A binder for the flagellar assembly factor FliW, from Synergistales, faces a mixed chemical problem. The site combines nonpolar side chains, charged groups and loops with exposed backbone, and any polar group that is buried needs a partner to replace the water it loses. Every structure and outcome here is computed, with no laboratory measurement.

Target: MGIKVQTIIMGEVEVDEKAIITFPNGLPGFGGAKRWFFAGEDEDVIKWMICLDCGHICLPVTSPEVVDPAYSPHIPEENLKRLRLSSLDEGVLMVVLNLPRDKPWMGTANLLAPIIINPSLRLGEQVVLMDERYSVRTPLVSEEERAKIEQSIEAPKRQGGEE

Starting minibinder, our first lead: MFKKALKKALKEFKKILPGYDESFFEKIEELVKKQDKKIRKKALILMSMIAEGPKILENSGGDSKEEIKEVFKEDLKNLLKYLEAKN

In silico complex, binder last:
Amino acid sequence: MGIKVQTIIMGEVEVDEKAIITFPNGLPGFGGAKRWFFAGEDEDVIKWMICLDCGHICLPVTSPEVVDPAYSPHIPEENLKRLRLSSLDEGVLMVVLNLPRDKPWMGTANLLAPIIINPSLRLGEQVVLMDERYSVRTPLVSEEERAKIEQSIEAPKRQGGEE
Amino acid sequence: MFKKALKKALKEFKKILPGYDESFFEKIEELVKKQDKKIRKKALILMSMIAEGPKILENSGGDSKEEIKEVFKEDLKNLLKYLEAKN
């Protein structure tokens, strides 16, 4: 059975009830919305989570390993228990992205609060880690590269004058 | 420092909703200050994530500024409920 949802990025879509992921505690920063589904092809690096009840709310997400190949968070047992996961290996991890349209080099990922999904039970939770290795605004482009890009944009003349 | 970080977080909230009820932000501040160190840290992280929400929604397209502000107000209400439950 499908549920029709009016979305911004895809217009009206029909969502299989089996595709709905429930977040009993909501997603902080997005009005506490509890019912979400994913949009995007399996091979897409960036996927979209779309609010079932508010199709205009959509979030870009990606696998945390795309951002930090060494990502190795310690997930508290209580969070795994709420998700009915015996281990993190049974879950799917995603991180929320902020992708400024006018400044793509300023994009960030929230590695401090991964989204963890039990795909079998279609349950999700965004878990705030108490791990100082990770940041809510992890740059997708290194700080060095950001600085170089910012400098080139704000310098209307070529350095050194004449070529 | 906790107090400096809290003031910064509240300043971001007020920037997103200028002219919003000041007593509401004062209530959030009081409730966070009452918490133990672990909950204070979690509260500051949640406040940072909530303040990021309008930017993420704006960059994803489709929402008007008014709709984004309404989502943000709901986040603030949920934050207050969270803090009251810890008190």

The binder meets FliW through helix 3, helix 4 and the loop between them. Residues belong to the binder unless assigned to FliW or the target.

## Design 1: positions 59, 63 and 74

If isoleucine goes in place of Asn59, and glutamine in place of both Asp63 and Glu74, the current lead remains by far the better predicted binder. No reliable complex emerges. Isoleucine cannot reproduce Asn59's hydrogen bond to target Asn98, which may matter, but the replacements are not tested separately.

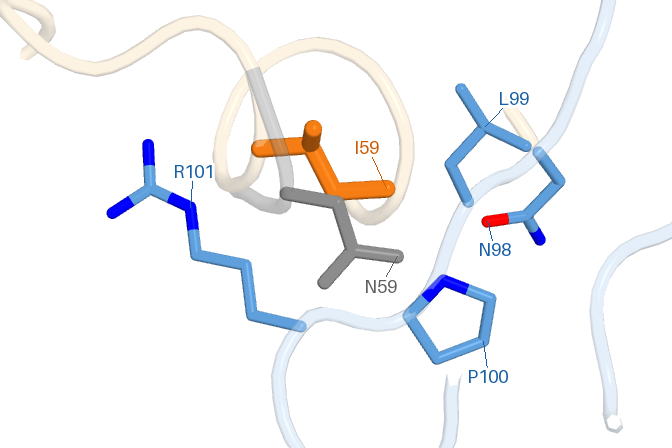
Isoleucine (orange) in place of Asn59 (gray), with target Asn98, Leu99, Pro100 and Arg101 in blue. In every panel, a dashed line is a polar contact in that particular model; only those that persist from model to model count as bonds in the text.

## Design 2: positions 55 and 75

The bottom line on histidine in place of Lys55 and valine in place of Asp75 is much poorer predicted binding. The binder's placement becomes uncertain. Lys55 only grazes FliW, whereas Asp75 hydrogen-bonds to the backbone of target Gly29, Phe30 and Gly31. Valine's side chain cannot, making it the likelier cause.

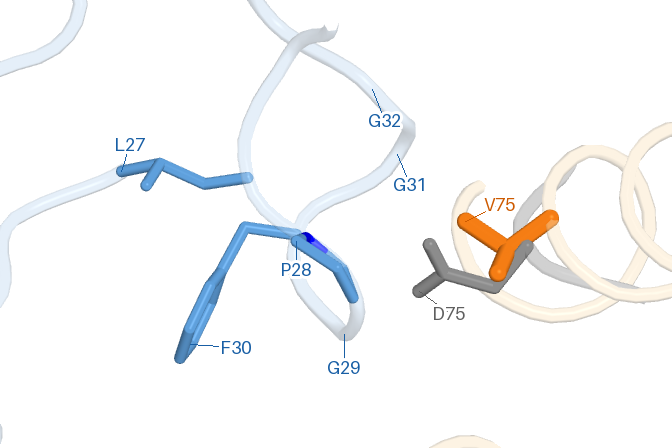
Valine in place of Asp75, overlaid on the lead's pose beside target Gly29, Phe30 and Gly31.

## Design 3: positions 50, 56 and 67

With tyrosine in place of both Ile50 and Glu67, and lysine in place of Ile56, the complex is predicted to form about as readily. The binder shifts, and the tyrosines reach target Pro28 and Cys54. Lys56 keeps isoleucine's contact with target Phe30 but loses target Asn98. Gains and losses may cancel, and the lead stays.

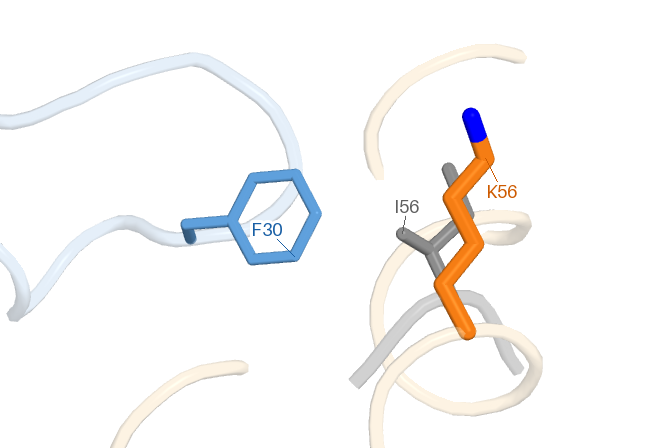
Lysine in place of Ile56 near target Phe30, with the old binder overlaid on the new pose.

## Design 4: positions 45, 57 and 75

The model says threonine in place of Ile45, phenylalanine in place of Leu57 and asparagine in place of Asp75 leave the interface about as strong. However, the binder sits differently: positions 57 and 75 abandon target Phe30, with Phe57 meeting target Pro100 and Arg101, and Asn75 target Pro104. Asparagine is therefore unproven in aspartate's original role. Nothing carries forward.

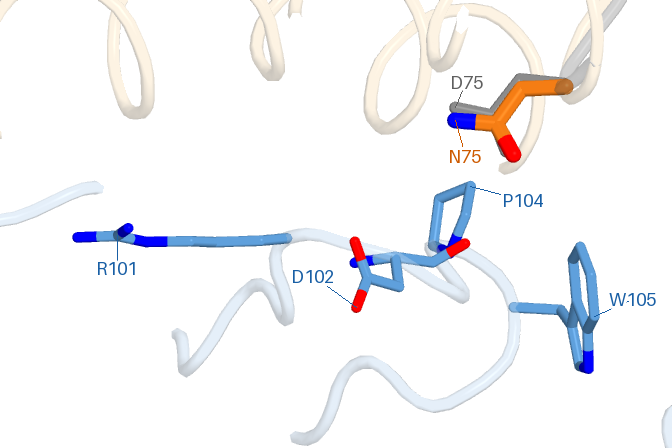
Asparagine in place of Asp75 near target Pro104 and Trp105, with the old binder overlaid on the new pose.

## Design 5: position 45

If tyrosine goes in place of Ile45, the current lead is predicted to be outperformed. This helix 3 residue still lies against target Leu112 and Val128 and now reaches target Met130, while Met49 gains target Val136. The larger ring probably covers more nonpolar surface. Tyr45 carries forward.

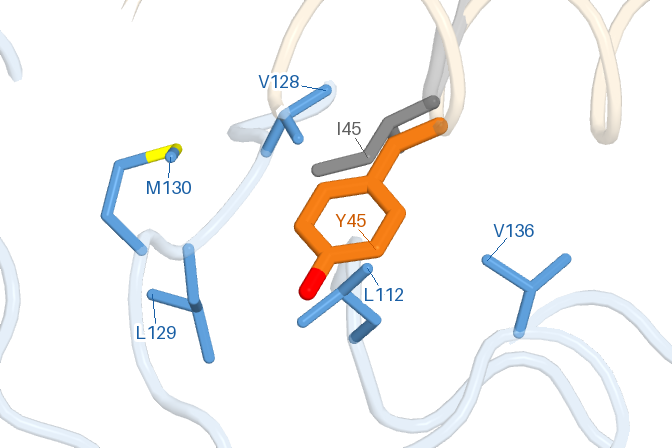
Tyrosine in place of Ile45, among target Leu112, Val128 and Met130.

## Design 6: positions 52, 56 and 62

The verdict on tyrosine in place of Glu52, methionine in place of Ile56 and tryptophan in place of Gly62 is far poorer predicted binding. Losing Glu52's salt bridge to target Arg137 and hydrogen bond to target Asn98 is a plausible cause, but there is no dependable structure in which to check.

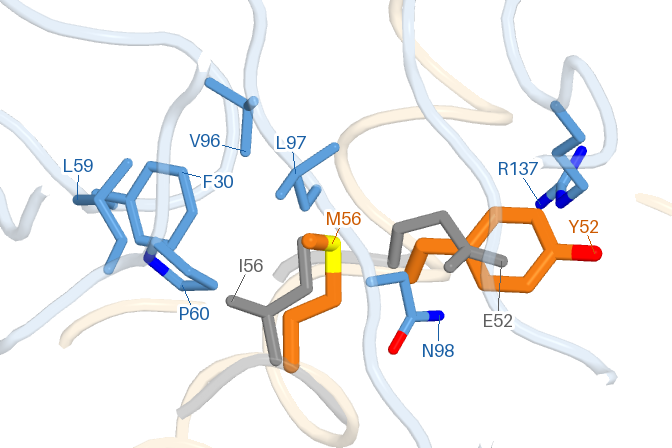
Methionine in place of Ile56 and tyrosine in place of Glu52, overlaid on the lead's pose near target Phe30, Asn98 and Arg137.

## Design 7: positions 46, 56 and 60

With tyrosine in place of Leu46, glutamate in place of Ile56 and asparagine in place of Ser60, the complex is expected to form far less readily. No convincing arrangement is found. In the lead, these positions meet target Pro28, Phe30 and the Cys58 backbone, respectively. Burying glutamate against that phenylalanine could be costly, though any of the replacements may contribute.

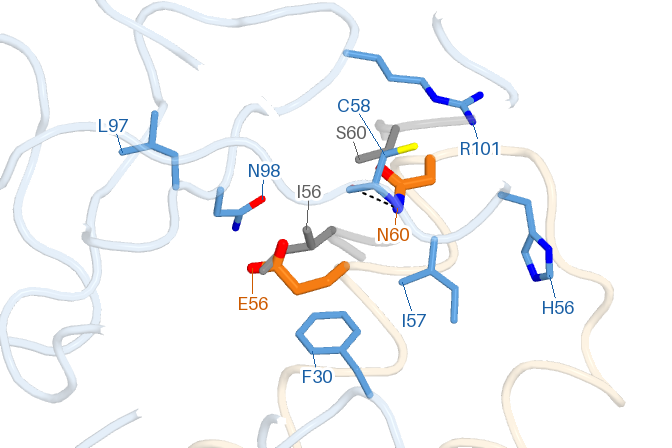
Glutamate in place of Ile56 and asparagine in place of Ser60, with target Phe30, Cys58 and Asn98.

## Design 8: positions 49, 59 and 63

According to the model, threonine in place of Met49, histidine in place of Asn59 and asparagine in place of Asp63 strengthen the interface. Thr49 trades methionine's broad packing for a hydrogen bond to target Asn110. His59 keeps the bond to target Asn98 and adds a backbone hydrogen bond with target Arg101. Asn63 hydrogen-bonds to target His56, which aspartate only brushed. Better polar pairing may explain the gain, and all three are kept.

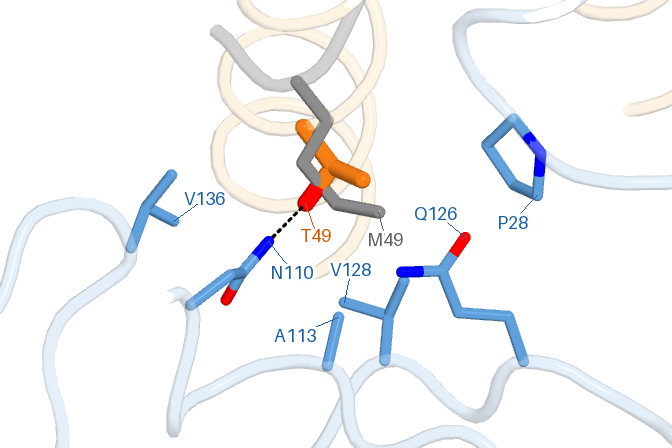
Threonine in place of Met49, near target Asn110, Ala113 and Val128.

## Design 9: positions 59, 62 and 67

If we put aspartate in place of His59, phenylalanine in place of Gly62 and glutamine in place of Glu67, predicted binding surpasses the current lead's. Gly62 offered a backbone hydrogen bond to target His56; Phe62 instead nestles among target Ile8, Ile9, Trp48 and Cys58. Asp59 still bonds to target Asn98, and Gln67 rests on target His56. Covering the nonpolar patch plausibly helps, although its share is not isolated. This becomes the lead.

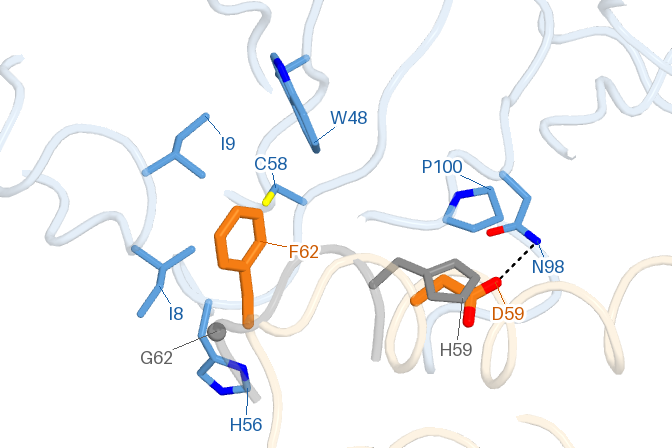
Aspartate in place of His59 and phenylalanine in place of Gly62, with target Ile8, Ile9, Trp48 and Asn98.

## Design 10: positions 48, 75 and 78

The upshot of methionine in place of Ser48, leucine in place of Asp75 and aspartate in place of Asn78 is much poorer predicted binding. Met48 retains contact with target Val136, and position 78 stays peripheral. Leu75 still touches target Gly29 but loses the hydrogen bonds to that loop, probably leaving its backbone unsatisfied.

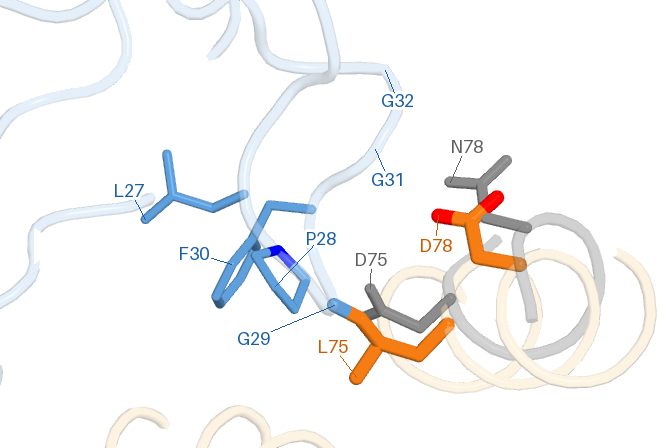
Leucine in place of Asp75 and aspartate in place of Asn78, beside target Gly29 to Gly32.

## Design 11: positions 71 and 74

With threonine in place of Val71 and lysine in place of Glu74, the modelled complex forms about as readily. These helix 4 positions keep their respective contacts with target Phe30 and Gly31. Threonine resembles valine in shape, and the contact at 74 seems indifferent to charge. Neither is adopted.

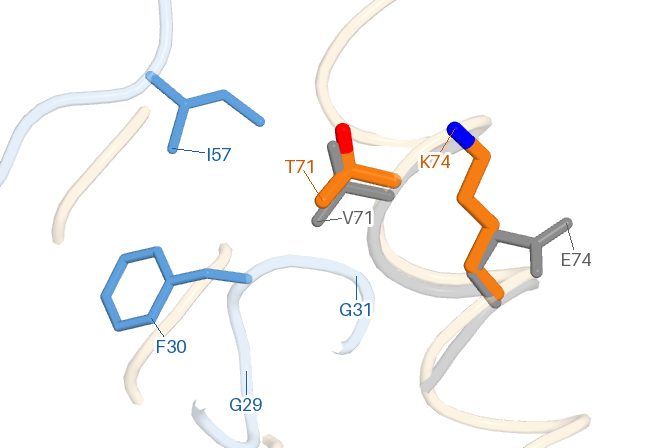
Threonine in place of Val71 and lysine in place of Glu74, near target Phe30 and Gly31.

## Design 12: positions 52, 55 and 57

The model says arginine in place of Glu52, glutamine in place of Lys55 and isoleucine in place of Leu57 greatly weaken the interface. Contacts at 55 and 57 change little. Arg52 gains hydrogen bonds to FliW's Thr108 and Val136 backbone, but puts a positive charge beside target Arg137. Exchanging a salt bridge for repulsion probably outweighs those bonds.

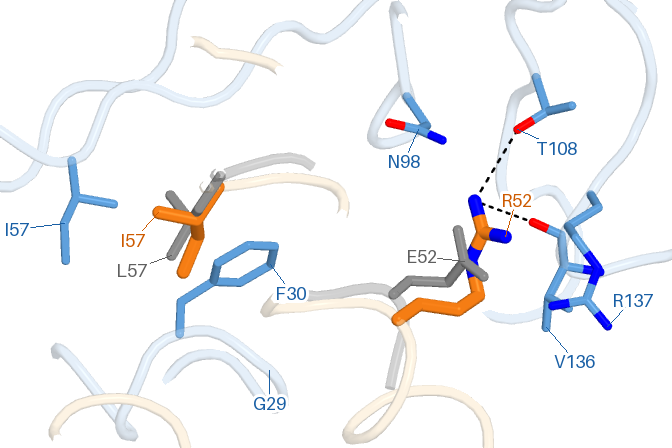
Arginine in place of Glu52 and isoleucine in place of Leu57, with target Phe30, Thr108 and Arg137.

## Design 13: positions 49 and 63

If valine goes in place of Thr49 and serine in place of Asn63, the design is expected to outbind the current lead. Val49 gives up the hydrogen bond to target Asn110 and fits against target Ala113 and Val128. Ser63 preserves the hydrogen bonding to target His56 and also presses against it. A snugger fit may be responsible, and both carry forward.

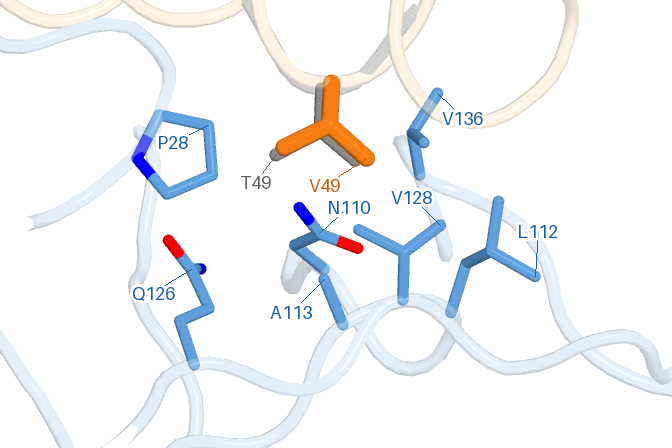
Valine in place of Thr49, near target Asn110, Ala113 and Val128.

## Design 14: positions 38, 53 and 75

The bottom line on glutamate in place of Lys38, asparagine in place of Gly53 and serine in place of Asp75 is far poorer predicted binding. Position 38 remains marginal. Asn53, unlike glycine, bonds to the backbone of target Pro28 and leans on target Phe30, which Ile56 no longer contacts. Ser75 loses aspartate's hydrogen bonds. Crowding at 53 or lost bonding at 75 could be to blame.

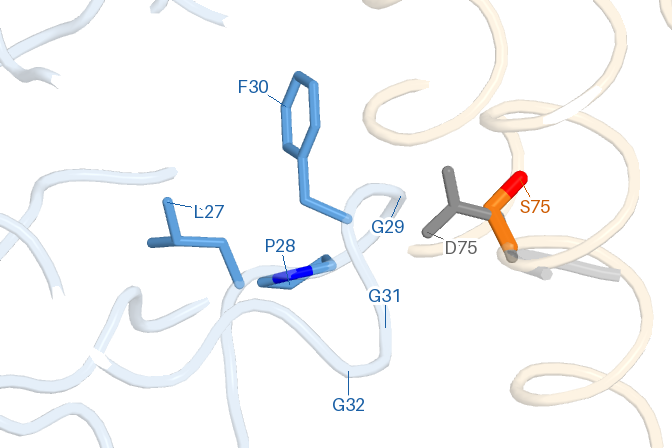
Serine in place of Asp75, beside target Gly29, Phe30 and Gly31.

## Design 15: positions 53 and 75

With just asparagine in place of Gly53 and serine in place of Asp75, the complex is again predicted to form far less readily than the current lead's. The loss therefore does not require Glu38. Ser75 now bonds to the backbone of target Gly29 but misses the rest of the loop, and Asn53 again takes over Ile56's contact with target Phe30. Their effects remain unseparated.

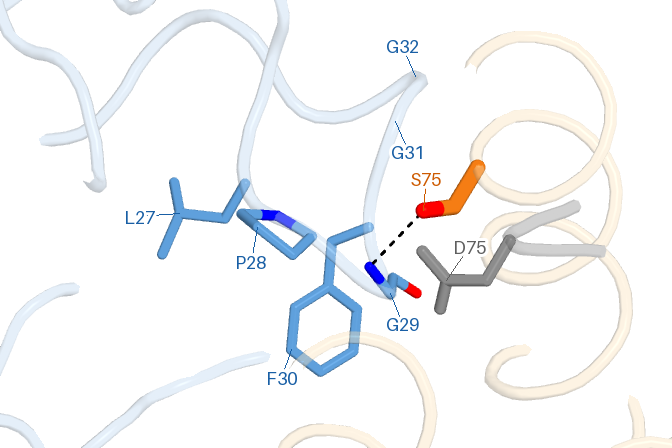
Serine in place of Asp75, with the target loop from Leu27 to Gly32.

## What FliW wants from a binder

Design 13 is the best overall, with a confidently modelled interface and far better predicted binding than the start. It carries the replacements Tyr45, Val49, Asp59, Phe62, Ser63 and Gln67.

Final sequence: MFKKALKKALKEFKKILPGYDESFFEKIEELVKKQDKKIRKKALYLMSVIAEGPKILEDSGFSSKEQIKEVFKEDLKNLLKYLEAKN

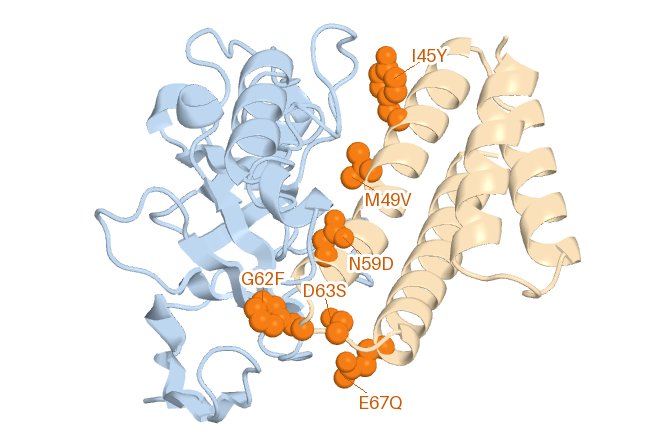
The final complex, with FliW pale blue, the binder pale orange and side chains that differ from the start as orange spheres.

The predictions favor acidic anchors: Asp75 against the backbone of target Gly29 to Gly31, and Glu52 opposite target Arg137. Around them, they favor nonpolar packing, with Tyr45 on target Leu112 and Met130, compact Val49 on target Ala113 and Val128, Ile56 and Leu57 on target Phe30, and aromatic Phe62 by target Trp48. Small polar side chains at 59 and 63 suit target Asn98 and His56. Only Tyr45 is tested alone, so the other preferences are inferred from grouped replacements.

Positions 71 and 74 appear more tolerant. In this binding arrangement, the predictions argue against a nonpolar residue at 75, a positive or aromatic one at 52, a negative one at 56, and enlarging Gly53 while shortening Asp75.